Side-chain edits in a minibinder against an SMI1/KNR4 family protein

The target is an SMI1/KNR4 family protein from Flavobacteriaceae.

Target sequence: MGNLPATEKEIAETEIRLGIKLPADYKEFLKIANGYPTYNDAVEPSFEKINQIEYLKNFDPDMIKIWSQKQTEDIGKELNKSIIVAGKQEEQWFLLIPPTDKNDKWKYWKFASWIPGEIEYKNLTEYFLDTINGIE

Starting binder sequence: GRFSRRARRLRRRLRRALERAEAAGEKVLAWETRRLLRALERGRVDPDIVEEAIEAMRERWPEEYERVFG

Backbone model:
Amino acid sequence: MGNLPATEKEIAETEIRLGIKLPADYKEFLKIANGYPTYNDAVEPSFEKINQIEYLKNFDPDMIKIWSQKQTEDIGKELNKSIIVAGKQEEQWFLLIPPTDKNDKWKYWKFASWIPGEIEYKNLTEYFLDTINGIE
Amino acid sequence: GRFSRRARRLRRRLRRALERAEAAGEKVLAWETRRLLRALERGRVDPDIVEEAIEAMRERWPEEYERVFG
Repeated sequence: MGNLPATEKEIAETEIRLGIKLPADYKEFLKIANGYPTYNDAVEPSFEKINQIEYLKNFDPDMIKIWSQKQTEDIGKELNKSIIVAGKQEEQWFLLIPPTDKNDKWKYWKFASWIPGEIEYKNLTEYFLDTINGIE
Repeated sequence: GRFSRRARRLRRRLRRALERAEAAGEKVLAWETRRLLRALERGRVDPDIVEEAIEAMRERWPEEYERVFG
């Protein structure tokens, strides 16, 4: 499973493929670990290799349709913009949501059936700290 | 054992809820319930977590929850 860091070239190729610049902290994470499987009964989703990330709408468009109903339409809008970066073969997902407006920031969502709907984080550091605290 | 009985009871509850959610057109609850049931059946989630997740559905979507789990 590619334990080697992602190269600048691999990251740039993915940004071209997706048509977007990825957030800096996620790119730094990829340079530490390109693909990050969880080894125990996963509390957290396994992160994908950089060449496997994709827009969620291409990965699971039916799920987005489900979440675009009246009472969850704001969630559905965010999911429709999102890139799945973890959990493609699991029950929990991690999503990066690009800003719509130059004043907006990237959103970092854990999207899991153990926690109905989304948990939003400010950045990857907050997410990883939360997972460490939750393990205990 | 007591935990085995609890897990069997939760699986039955989730299967009934999934049927009811599908019949009522509650697609979000069906999606959440299906994934939770799959995780429980695979032994990937503790029954305590399943009960917390069910309660979280009640808190977040109380009217839909009542139609599905009520």

All structures and binding effects described here are predicted, and none has been measured.

The first design makes the edit K27->L in the starting binder, which serves as the initial baseline. K27, in helix 2, lies against target I66 and Q69. Computed binding goes down, and the edit is dropped. The variant cannot be placed reliably on the target, so its contacts are unknown. Lysine may suit this partly polar site because it combines a greasy stem with a charged tip.

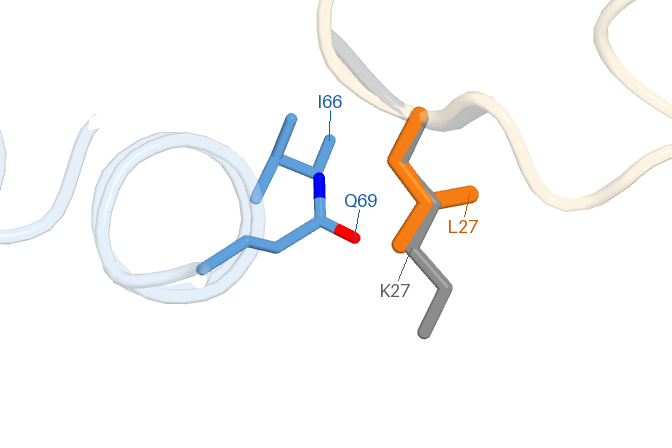
Binder edit K27->L is overlaid on the baseline pose beside target I66 and Q69, with the old side chain gray, the new one orange and target residues blue. Throughout, dashed lines are the polar contacts of just the one model drawn; some don't hold up in repeat predictions, and the text doesn't count them.

The second design combines K27->L with A53->F. K27 touches target I66 and Q69, while A53, in helix 3, rests on target W114. Predicted affinity is lower, and neither edit is kept. No dependable pose emerges. A phenyl ring might crowd the tryptophan, but K27->L is unfavorable by itself, so the effect of A53->F cannot be separated out.

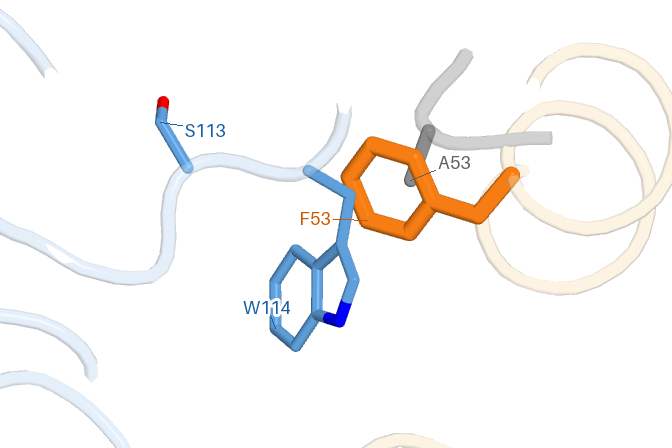
Binder edit A53->F is shown with target S113 and W114.

The third design tries A39->Q in helix 2, where the alanine only grazes target E91 and W114. Computed binding goes down, so the baseline stands. The binder's placement is uncertain, but one possibility is that glutamine needs more room than this spot offers.

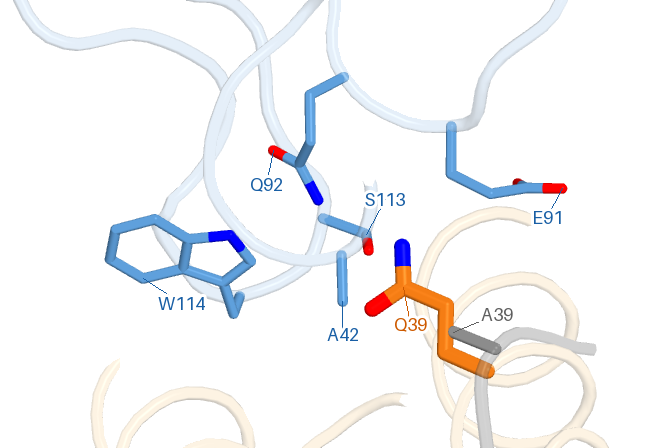
Binder edit A39->Q is shown near target E91, S113 and W114.

The fourth design pairs R11->Q with E64->P. R11, in helix 1, has no lasting contact with the target, and E64, in helix 4, just brushes target Q71. Predicted affinity is higher, and both edits enter the baseline. Binder Q11 still makes no steady contact, but P64 now packs against target Q71. Binder V28 also gains target T72, and binder R35 gains target S113. Proline restricts the backbone and may help seat helix 4, although neither edit is tested alone and the credit belongs to the pair.

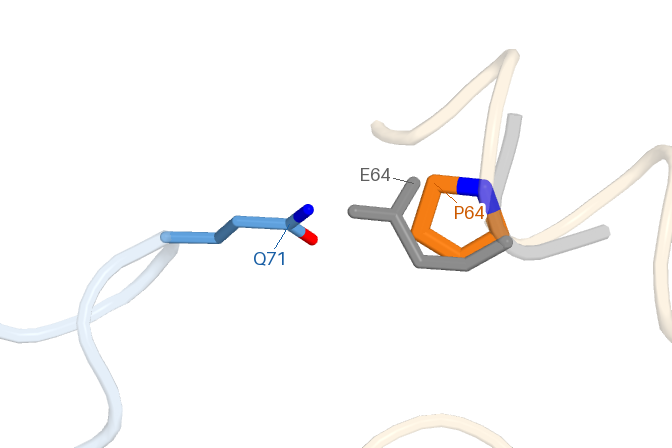
Binder edit E64->P is shown beside target Q71.

In the fifth design, V28->Y changes a helix 2 residue nestled among target I66, W67 and T72. Computed binding goes down sharply, and valine stays. There is no trustworthy pose to inspect, but a site that fits a small hydrophobic side chain plausibly cannot take a large ring with a hydroxyl.

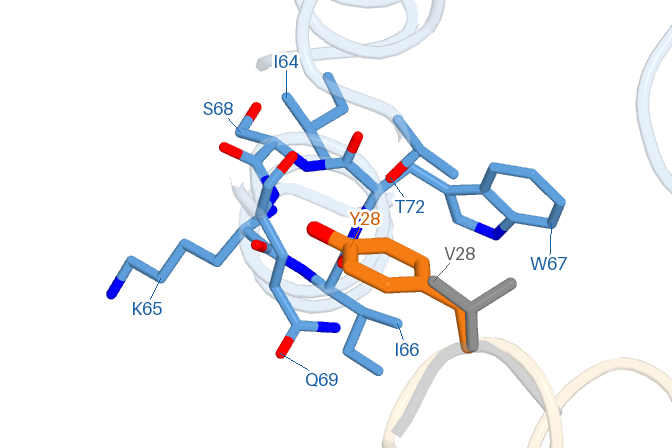
Binder edit V28->Y is overlaid on the baseline pose near target I66, W67, Q69 and T72.

The sixth design makes R60->Y in helix 3. The arginine donates a hydrogen bond to the backbone of target P116 and forms a salt bridge with target E118. Predicted affinity is much lower, and the edit is discarded. The new contacts are unresolved. Tyrosine has no positive charge to offer the glutamate, which probably contributes to the loss.

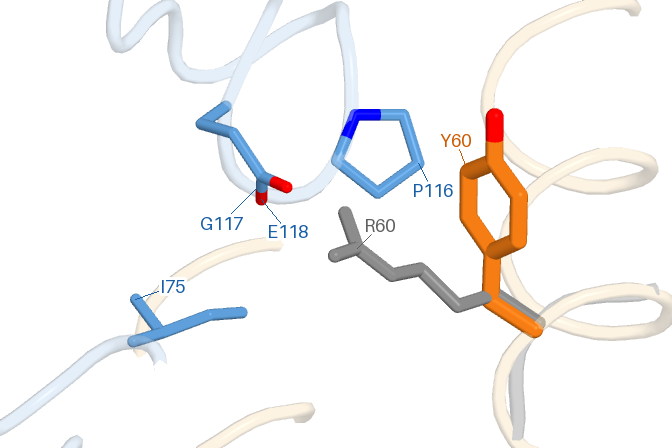
Binder edit R60->Y is overlaid on the baseline pose with target I75, P116, G117 and E118.

The seventh design carries R44->M in the loop between helices 2 and 3. R44 pairs with target E91 in the starting complex, but in the current baseline it lies against target D41 and forms a salt bridge there. Computed binding goes down steeply, so arginine is retained. The variant has no well-defined position on the target. Methionine is also long and flexible, which suggests that the missing charge matters.

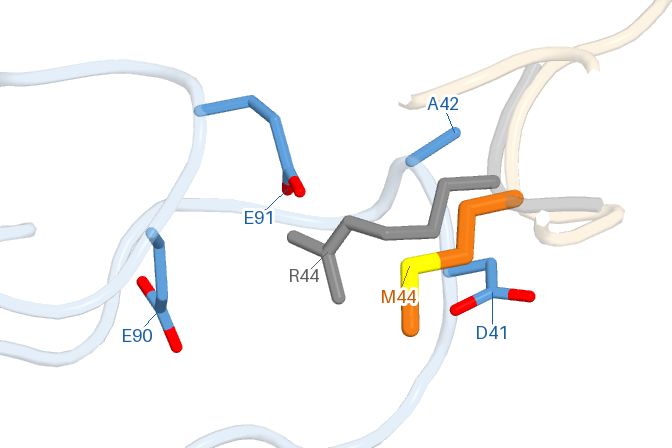
Binder edit R44->M is overlaid on the baseline pose with target D41, A42, E90 and E91.

The eighth design makes G43->V in the same loop, at a residue with no steady target contact. Predicted affinity is far lower, and the baseline is unchanged. Contacts do not explain this, and no reliable pose is found. Glycine can adopt backbone angles that valine disfavors, so the edit may distort the loop between binder R42 and R44.

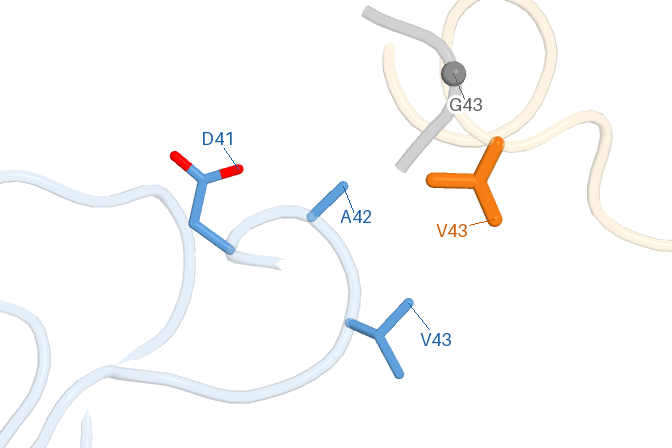
Binder edit G43->V is shown with target D41, A42 and V43.

The ninth design tests R44->E, replacing the arginine that pairs with target D41. Computed binding goes down by a wide margin, and R44 stays. The complex is too uncertain to interpret, though glutamate would be expected to repel the aspartate. Since neutral methionine also fares badly, the simplest inference is that this position needs a positive charge.

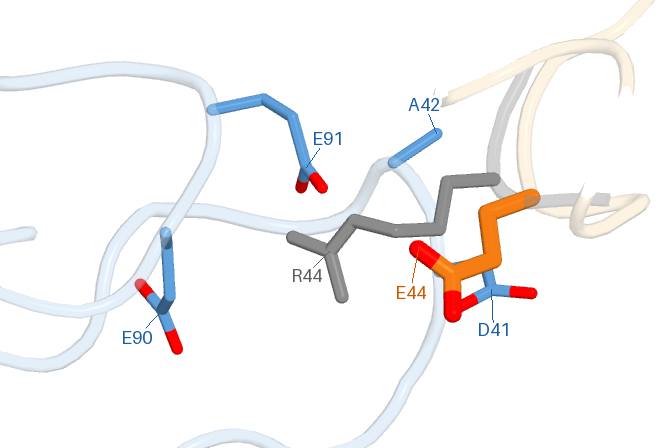
Binder edit R44->E is overlaid on the baseline pose with target D41, A42, E90 and E91.

The tenth design introduces R35->W in helix 2. R35 hydrogen-bonds to the backbone of target E91 and leans on target S113. Predicted affinity is much lower, and the edit is set aside. No convincing pose results. A rigid indole may fit poorly where a flexible arginine reaches in to meet the backbone.

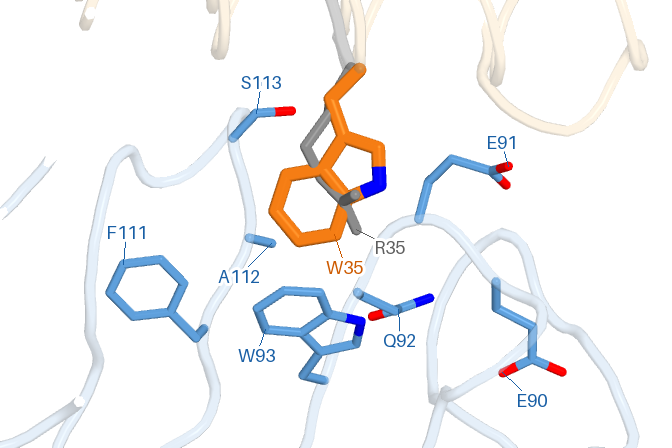
Binder edit R35->W is shown among target E91, W93, F111 and S113.

The eleventh design makes L36->A, shortening a helix 2 side chain that touches target W114. Computed binding is about the same, and the baseline keeps leucine. Binder A36 only skims target S113. Elsewhere, binder R38 picks up target E91, while binder E32 loses its packing against target P116. These changes may offset one another, or the leucine may contribute little in this baseline.

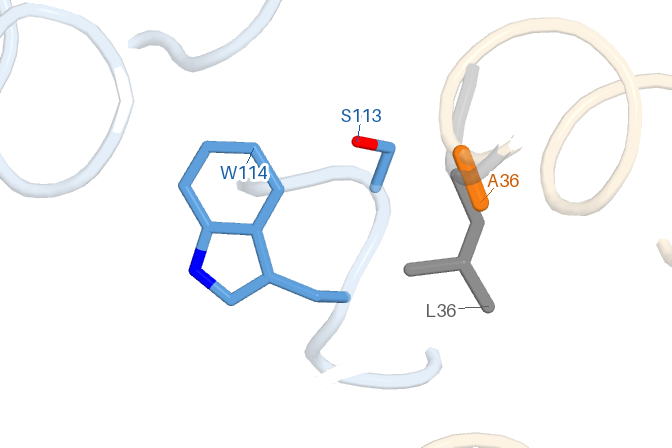
Binder edit L36->A is shown with target S113 and W114.

The twelfth design makes R35->D, at the arginine that meets the backbone of target E91 and touches target S113. Predicted affinity is lower, so R35 remains. Binder D35 touches target S113 and hydrogen-bonds to it, and binder W31 and E32 also reach that serine. However, the bond to target E91 is gone, binder W31 loses target F111, and binder E32 loses both target W67 and its hydrogen bond to the backbone of target G117. The new contacts with serine apparently do not repay the lost aromatic packing and backbone bonds.

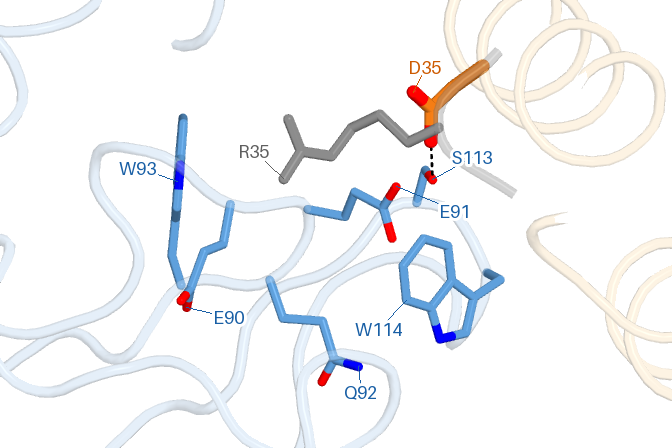
Binder edit R35->D is shown near target E91, W93, S113 and W114.

The thirteenth design tries V28->T, at the valine surrounded by target I66, W67 and T72. Computed binding goes down sharply, and the edit is dropped. The binder cannot be positioned with any certainty. Threonine is close to valine in shape, so the likely costs are a hydroxyl in a greasy site and a weak tendency to form helix. Together with the tyrosine result, this suggests that both size and polarity matter here.

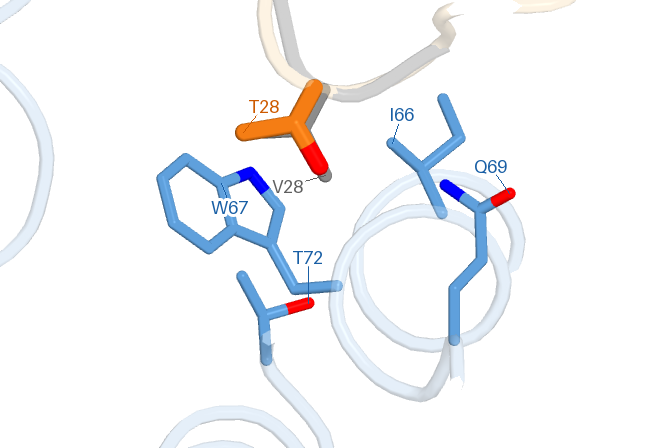
Binder edit V28->T is overlaid on the baseline pose with target I66, W67, Q69 and T72.

In the fourteenth design, R60->F replaces the arginine that engages target E118 and the backbone of target P116. Predicted affinity is far lower, leaving the baseline as it is. The pose is again unresolved. Phenylalanine can make neither polar interaction, and the two aromatic edits together suggest that bulk is no substitute for arginine's charged, hydrogen-bonding tip.

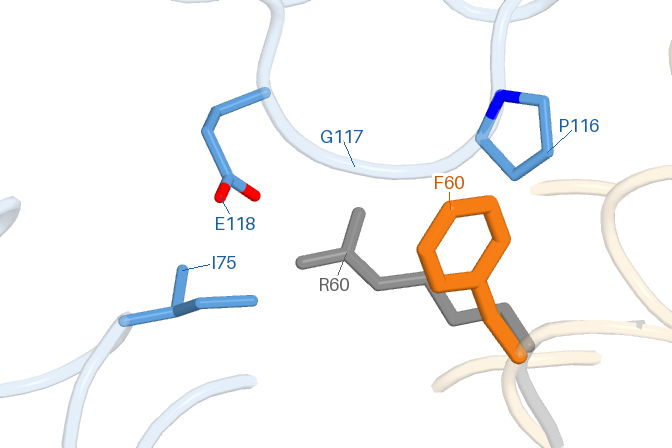
Binder edit R60->F is overlaid on the baseline pose with target I75, P116, G117 and E118.

The fifteenth design makes A56->R in helix 3, where alanine sits against target P116. Computed binding goes up, and this design becomes the baseline. Binder R56 keeps the proline contact and extends to target I115. Its long aliphatic stem probably covers more of this hydrophobic target loop while letting the charged end stay near water.

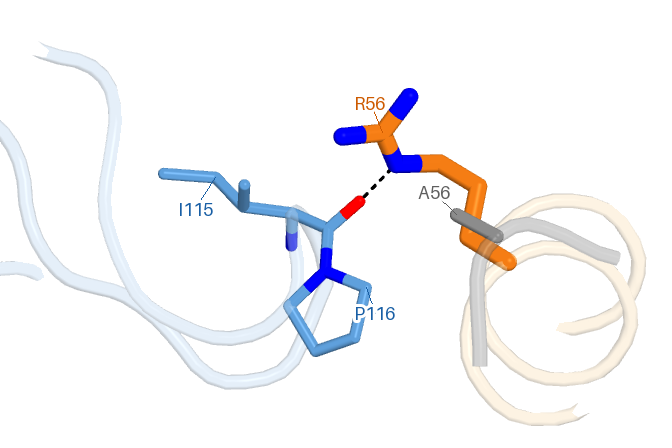
Binder edit A56->R is shown with target I115 and P116.

The sixteenth design makes E32->L in helix 2. The glutamate lies against target W67 and P116 and hydrogen-bonds to the backbone of target G117. Predicted affinity is much higher, and the edit is kept. Binder L32 gives up the hydrogen bond but retains both packing partners and adds target S113. Relative to the baseline, binder K27, L36 and A39 gain contacts with target I66, S113 and E91, respectively, while binder R56 loses its packing against target I115. Holding a carboxylate between tryptophan and proline probably costs more in lost hydration than the hydrogen bond returns, and leucine fills the space without that cost.

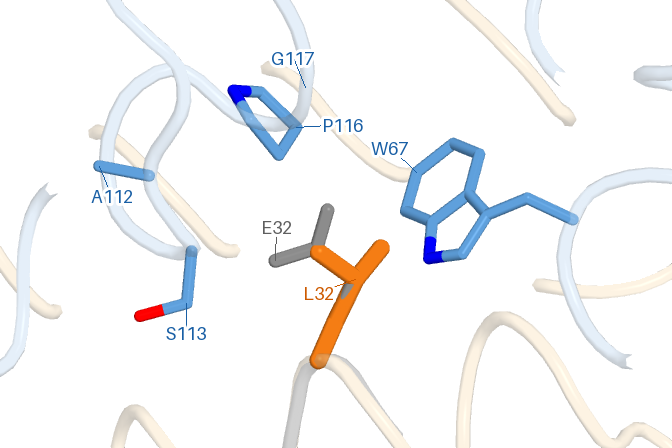
Binder edit E32->L is shown with target W67, S113, P116 and G117.

This last design is the best overall. It carries R11->Q, E32->L, A56->R and E64->P, its interface is modelled with confidence, and its predicted affinity is much higher than that of the starting binder.

Final binder sequence: GRFSRRARRLQRRLRRALERAEAAGEKVLAWLTRRLLRALERGRVDPDIVEEAIERMRERWPEPYERVFG

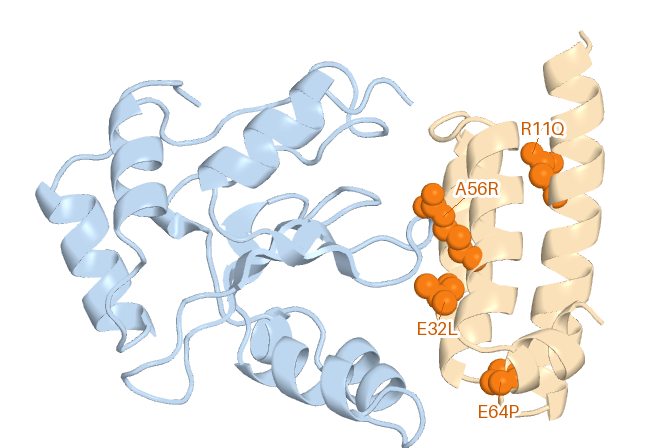
The whole final complex is shown with the target pale blue, the binder pale orange and the side chains that differ from the start as orange spheres.

Against this target, the predictions favor a hydrophobic center flanked by positive charges. On binder helix 2, V28, W31 and L32 together cover target M63, I66, W67, F111 and P116. Position 28 does best with small, nonpolar valine, and position 32 with leucine in place of an acid. Binder I49, A53, M57 and W61 extend the packing over target W114 and P116, although they, like W31, are never edited alone. Binder position 56 benefits from arginine, which in the final model touches target P116 and hydrogen-bonds to the backbone of target I115. Binder P64, favored together with Q11, meets target Q71.

Around that center, binder R42, R44 and R60 pair with target E91, D41 and E118, respectively, and every tested replacement of R44 or R60 greatly lowers predicted affinity. The predictions also favor keeping binder K27, A39 and the loop glycine G43, as well as R35, even though it is not among the final model's steady contacts. They argue against bulky or polar side chains at binder position 28, tryptophan or aspartate at 35, and loss of the positive charge at 44 or 60.